# Side-chain replacements in a minibinder against an archaeal Trm112 family protein

Target, a Trm112 family protein from a Candidatus Helarchaeota archaeon: MKPLLLDILACPICKYYPLKLYILKWETPESKFSKILEAFHNSDLNYLKKATKIRRGKDRIDDGVVIDKNETVLIRDEMVRKKSNIITYFEEVEPKLENFTVIEDFTDETYSSCLNLIKTDIVKHILTTKTNIKDKKITGITMATQNQILNDIISDIYLLNWFFQFSEIEEGVIFCEKCKRWYPIIETIPQMLPDDLREDNEIDFLKRWESKLPTTIIGEGKPYNLEIK

Starting 88-residue minibinder: MGRLRIEGYSVRPLSEDGRLVVYTFDYIFDGNEGLIVLYYEDDELVDWEVYRYDEERDEYVLLPRDSPEAQEIIEQLLRVYAYLRRLR

Modelled complex:
Amino acid sequence: MKPLLLDILACPICKYYPLKLYILKWETPESKFSKILEAFHNSDLNYLKKATKIRRGKDRIDDGVVIDKNETVLIRDEMVRKKSNIITYFEEVEPKLENFTVIEDFTDETYSSCLNLIKTDIVKHILTTKTNIKDKKITGITMATQNQILNDIISDIYLLNWFFQFSEIEEGVIFCEKCKRWYPIIETIPQMLPDDLREDNEIDFLKRWESKLPTTIIGEGKPYNLEIK
Amino acid sequence: MGRLRIEGYSVRPLSEDGRLVVYTFDYIFDGNEGLIVLYYEDDELVDWEVYRYDEERDEYVLLPRDSPEAQEIIEQLLRVYAYLRRLR
């Protein structure tokens, strides 16, 4: 499952959204996490751009993040798909950043450091930048200032797009806080099934991940749990 | 049997009142890329289409609705994505 799919998922029973996501295992290899984080810390924009390219057909490769610099800086990516000036981009991306508040990564630090960096540094950096320009019109911001803002956040934009669109979760839990139902992600596929289609092997899933998952799932989750205090 | 993997999505209202909505999913199934299109009216699925990407033609080709591949793809999508959030 790609994290971006949280944008469109709701509880199949009570229709509640947003759902919580608990990441237990990545399909994306450790080497890809290490490379993307190294590129981010070194501001290696060539690698970051390459890592977020979308392949279409035999000879077509499109950029996932597109920047135009004519009369104003314009940004289009997979979070904000309409080409937008920097003020509009920050307004449109902010609700997408709220998705990170409902994601927890319970994997080893070599993987989970990516989401931790996003939640502790990048989200705050983008929201602080938005606040600093919130009351300004695009016509009141010089191209030089727009380029400086872009240069300060461009690596952030690449890493966010990579995490949302180019990382793949192998195992996890999707959880509805309203009805307390949990749904496993197994072999990259979320199993958002009604109660009568849930299978006994899901108890084995809970037992396998008991040490990682919160008591709200393990002890109190629906339709099944381990009844552990 | 192949496993359906969703690579991306888009949502587009077809009517000004938001009663008609189209979801499009980019998929991989058995190493083949394609598109799934879901047509919703009043939050009910009223039609669907499954396309496979043809690399030689550089185009998406509609799979016959009664084909085993189209039926397996749509079954896996609807089984694992039983309810889509309203994005209208």

The site combines nonpolar target residues (L4, L5, I8, I189, P190) with charged ones (K2, D7, E27, R81, E168, E187). The starting binder meets it mainly through its first strand, its helix and the following loop. All structures, and the effect of every replacement, are computed rather than measured.

## 1. E7F

Binder E7, in the first strand, forms a salt bridge with target K2 and a backbone hydrogen bond to Q165, but lies near the like-charged E168. With phenylalanine here, the mutant ranks lower and is set aside. It cannot be placed reliably on the target, which suggests that pairing with K2 outweighs any repulsion from E168.

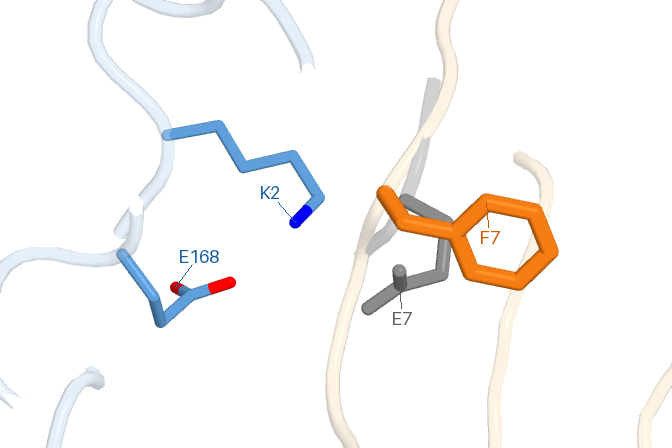
E7F laid onto the earlier pose near target K2 and E168, with the old side chain gray, the new one orange and target residues blue. Throughout, dashed lines are the polar contacts of just the one model drawn; the discussion ignores those that don't recur across predictions.

## 2. S10D and L38A

Binder S10, in the first strand, only grazes target R81, while binder L38, in the third, has no consistent target contact. Computed binding goes up, and both replacements are kept. The new aspartate forms a salt bridge with R81, a plausible benefit, although this mutant alone cannot separate the two changes.

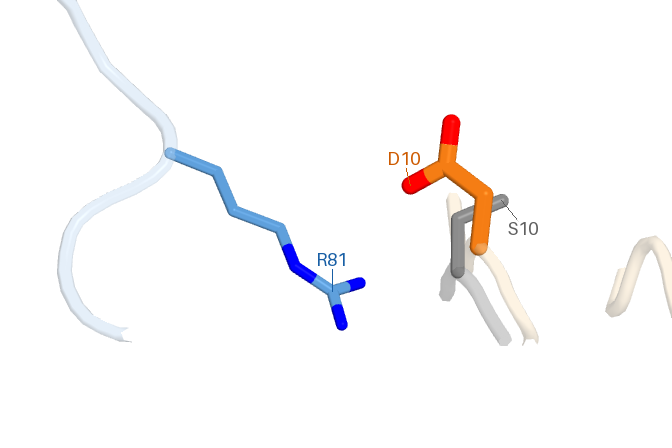
S10D beside target R81.

## 3. E75R

E75, in the binder's helix, makes no lasting contact with the target. Reversing its charge is favored by the calculation, giving a new best design so far. The arginine finds no partner either, but nearby binder R79 gains hydrogen bonds to target Q191 and the M192 backbone, so the effect may be indirect.

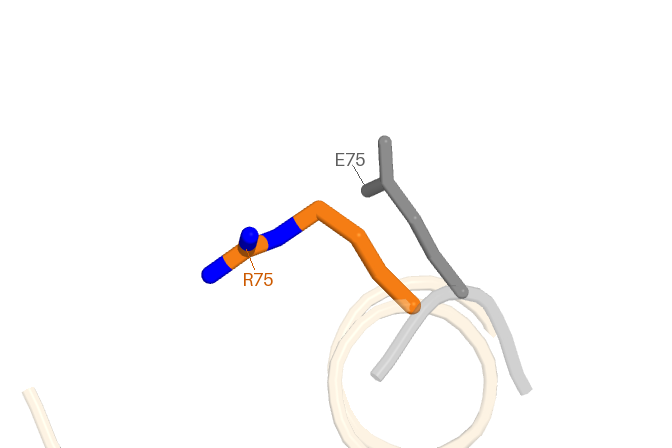
E75R, with no target residue close enough to draw.

## 4. Y53E

Binder Y53, in the fourth strand, brushes target K58. The glutamate mutant ranks far worse, so tyrosine stays. The new side chain rests against target G57, which does not explain so large a drop. The aromatic ring may help support the binder's own sheet.

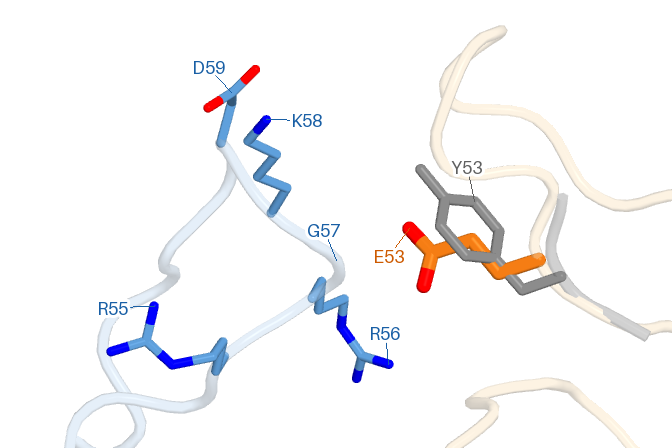
Y53E near target residues R55 to D59.

## 5. R3L

Binder R3, in the N-terminal loop, lies against target E187 and forms a salt bridge with it. The modelled interaction gets weaker with leucine, which is dropped. It touches target I189 instead, and this nonpolar contact apparently fails to make up for the lost charge pair.

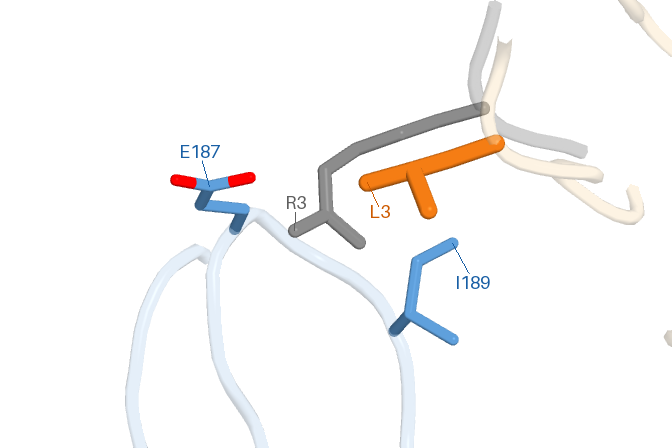
R3L with target E187 and I189.

## 6. A38L

This replacement restores the original leucine at binder position 38, where alanine has no regular target contact. Computed binding goes down sharply, and alanine is retained. Leucine does not engage the target either, but binder R79 loses its backbone hydrogen bond with target M192. Tested alone here, position 38 clearly matters, perhaps because its size affects how the helix sits against the sheet.

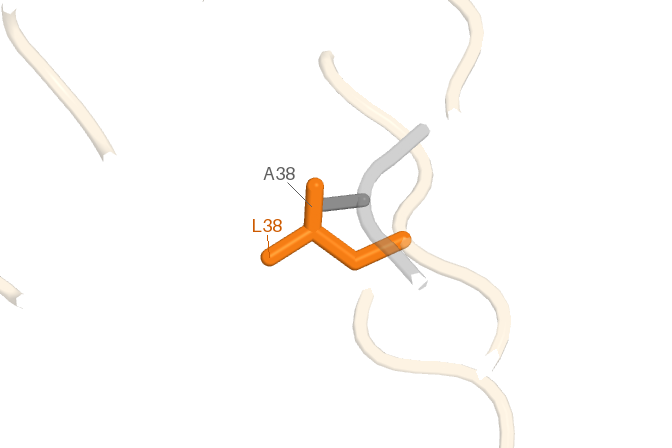
A38L, with no target residue within drawing range.

## 7. Y9L and D10N

In the binder's first strand, Y9 contacts target L4 and I8 and hydrogen-bonds to D7 and, through the backbone, to R81. Binder D10 pairs with that same arginine. The double mutant ranks much lower and is discarded. No dependable pose emerges. Losing the ring, the charge or both could be responsible.

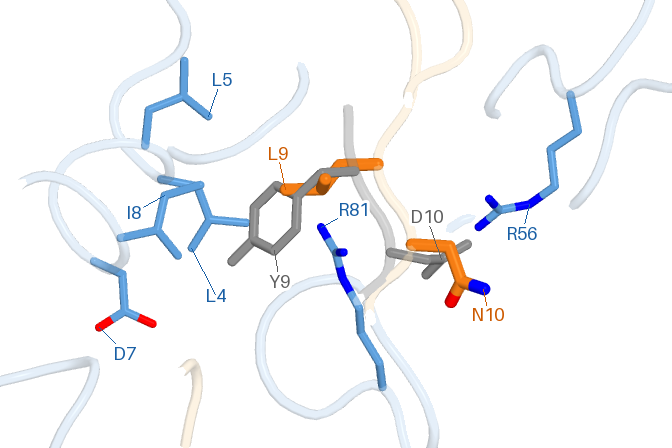
Y9L and D10N among target L4, L5, D7, I8, R56 and R81.

## 8. F25L

Binder F25, in the second strand, sits against target I8. Leucine is disfavored by the calculation, so phenylalanine remains. The smaller side chain hardly reaches I8, and binder Y81 also loses contact with it, suggesting that covering this residue takes reach as well as nonpolar character.

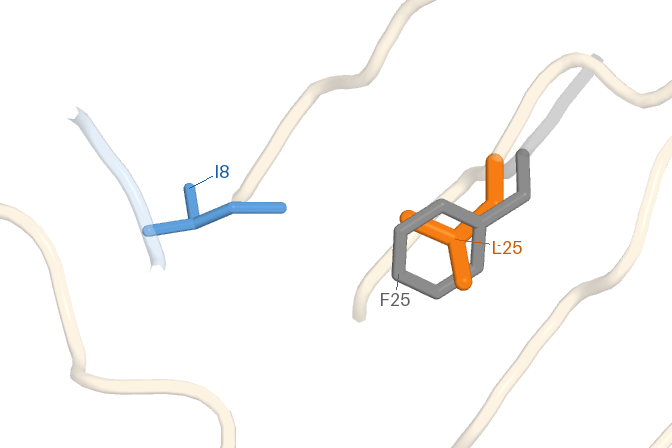
F25L next to target I8.

## 9. Y60T

Y60, in the binder's fifth strand, has no persistent partner on the target. The mutant ranks worse and is not kept. Threonine also lacks a partner, while binder F25 loses target I8 and binder R79 loses its hydrogen bonds to target Q191 and M192. The tyrosine may therefore act through the binder's fold.

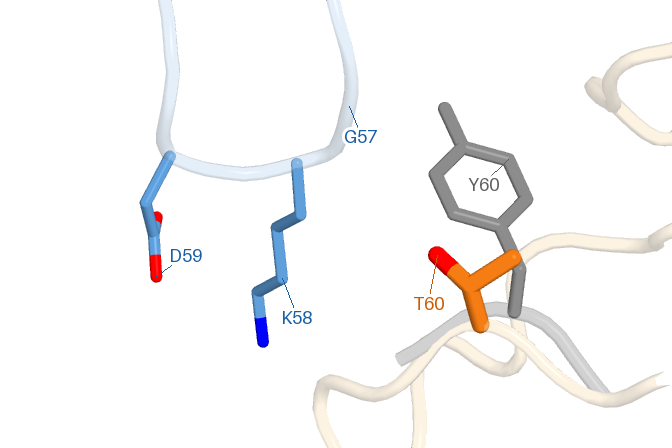
Y60T with target G57, K58 and D59.

## 10. D10W

Binder D10 forms a salt bridge with target R81. With tryptophan in its place, computed binding goes down, and aspartate is retained. The indole lies against R81, but charge complementarity seems to suit this arginine better than a broad aromatic surface.

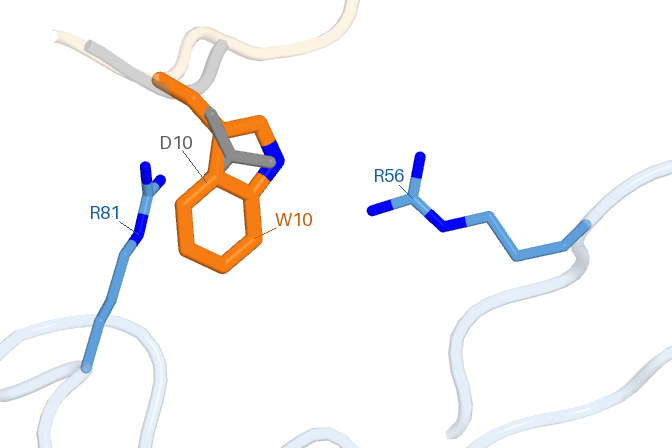
D10W near target R56 and R81.

## 11. V80G

V80, in the binder's helix, rests on target P190. The modelled interaction gets stronger with glycine, and this mutant becomes the best design so far. Position 80 now makes a backbone-to-backbone hydrogen bond with P190, and binder Q76 gains contact with target I189. Glycine usually destabilizes helices, but here removing the branched side chain probably lets the two backbones approach.

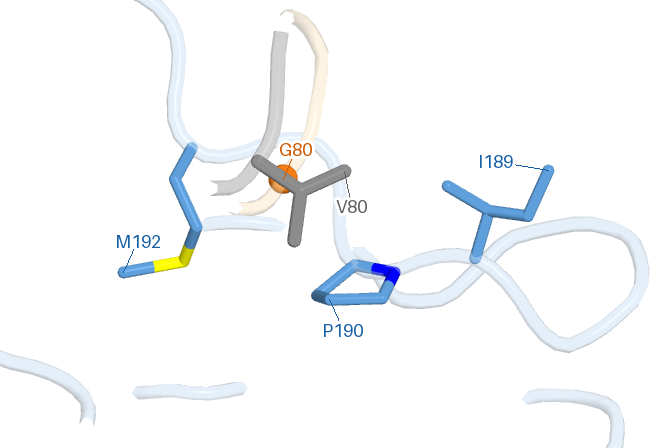
V80G beside target I189, P190 and M192.

## 12. Y9E and R79D

Binder Y9 now touches target L4, L5, I8 and R81. In the helix, binder R79 hydrogen-bonds to target Q191 and M192, contacts L193 and forms a salt bridge with E199. The calculation strongly disfavors the pair of replacements, and neither is kept. The mutant has no reliable bound arrangement. Glutamate would bring charge to a nonpolar patch and aspartate could repel E199, but their separate effects are unknown.

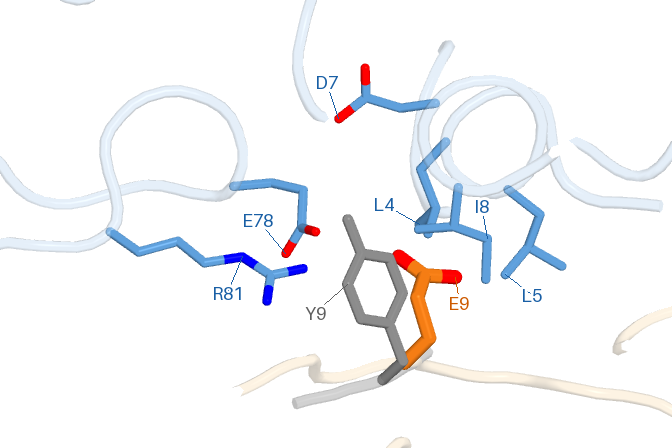
Y9E laid onto the earlier pose among target L4, L5, D7, I8, E78 and R81.

## 13. L84K

Binder L84, in the loop after the helix, leans on target I8. The lysine mutant ranks far lower and is rejected. Lysine nevertheless contacts target I8 and Y17 and hydrogen-bonds to the backbones of D7 and I8. These contacts do not explain the drop, which may reflect the cost of partly burying a charge.

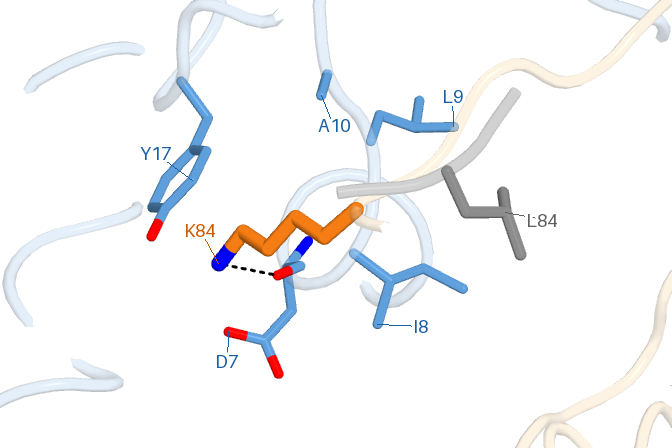
L84K with target D7, I8, L9, A10 and Y17.

## 14. R3K and G80S

Binder R3 now pairs with target E27 and touches E187, while binder G80 bonds to the backbone of target P190. Computed binding is essentially unchanged, and the best design so far stands. Lysine forms a salt bridge with E187, and serine hydrogen-bonds to the P190 backbone. Each seems to preserve its predecessor's role, although opposing effects could cancel.

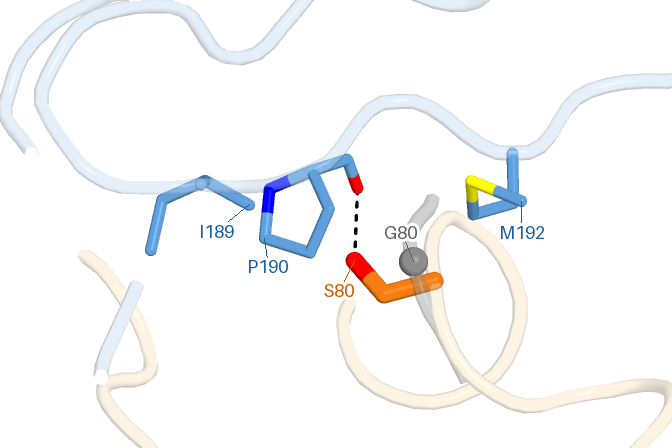
G80S beside target I189, P190 and M192.

## 15. D58Q

Binder D58, in the fifth strand, makes only glancing contact with target K58. The mutant ranks about the same and is not adopted. Glutamine merely skims target D59, consistent with a peripheral position.

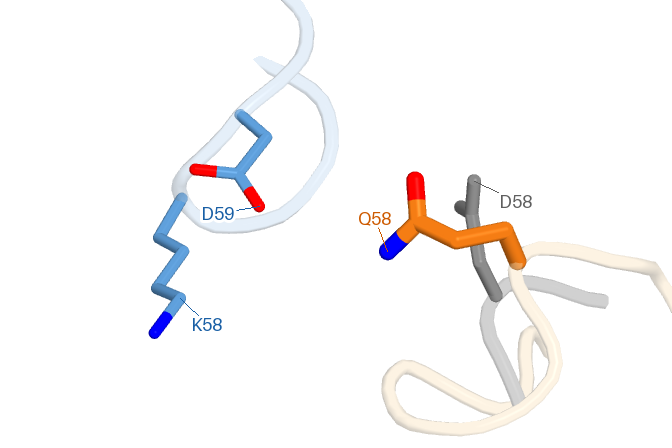
D58Q near target K58 and D59.

## 16. E33L

Binder E33, in the third strand, hydrogen-bonds to the backbone of target G57. The modelled interaction holds about level with leucine, and glutamate stays. Leucine gives up the bond and lightly touches target R55, R56 and G57. Either the bond contributes little, or new salt bridges from binder E55 and D58 to target R55 and R60 compensate.

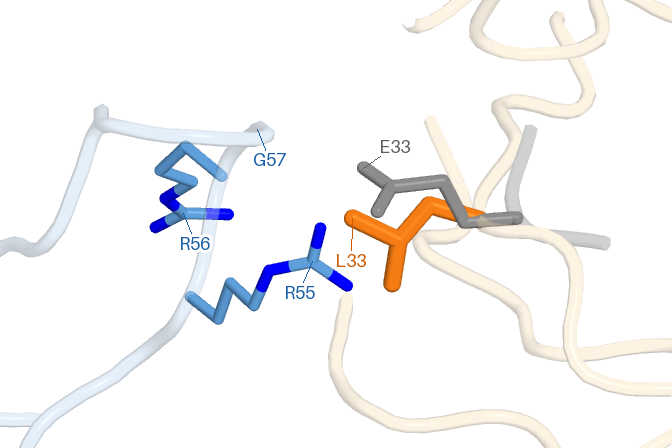
E33L alongside target R55, R56 and G57.

## 17. Q76N

Q76, in the binder's helix, lies against target I189. The calculation shows no clear preference, so glutamine remains. The shorter asparagine scarcely reaches I189, while binder L4 gains contacts with target T188 and I189, possibly offsetting a small loss.

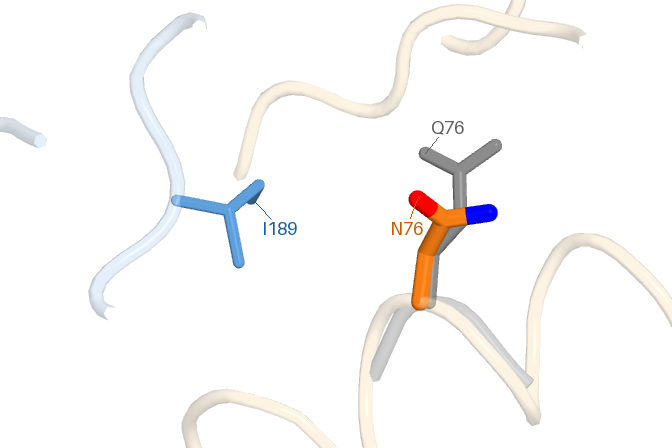
Q76N next to target I189.

## The final design and what the target favors

The best design overall is mutant 11: MGRLRIEGYDVRPLSEDGRLVVYTFDYIFDGNEGLIVAYYEDDELVDWEVYRYDEERDEYVLLPRDSPEAQEIIRQLLRGYAYLRRLR

It carries S10D, L38A, E75R and V80G, ranks far higher than the starting design, and has a confidently predicted interface.

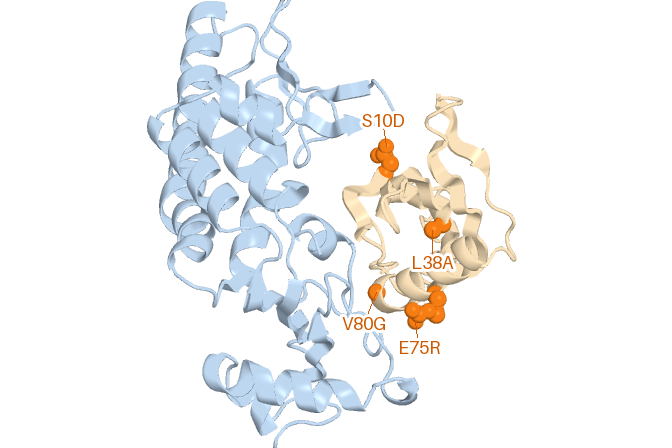
The final complex, with the target pale blue, the binder pale orange and side chains that differ from the start as orange spheres.

The predictions favor a binder that covers target L4, L5 and I8 with aromatic and nonpolar side chains, here including Y9, F25, Y81 and L84. Around this patch they favor complementary charges: acids at binder positions 7 and 10 for target K2 and R81, and a base at position 3 for target E27 or E187. Along target residues 190 to 193, they favor a very small residue at binder position 80, beside an R79 that bonds to the target loop and reaches E199. Alanine at 38, arginine at 75 and tyrosine at 60 are preferred despite lacking steady contacts, as is tyrosine at 53, next to target G57 and K58.

The predictions argue against introducing charge beside target I8, trading the salt bridges at binder positions 3, 7 and 10 for nonpolar bulk, shrinking F25 or enlarging A38. Binder positions 33, 58 and 76 appear tolerant of the replacements tried.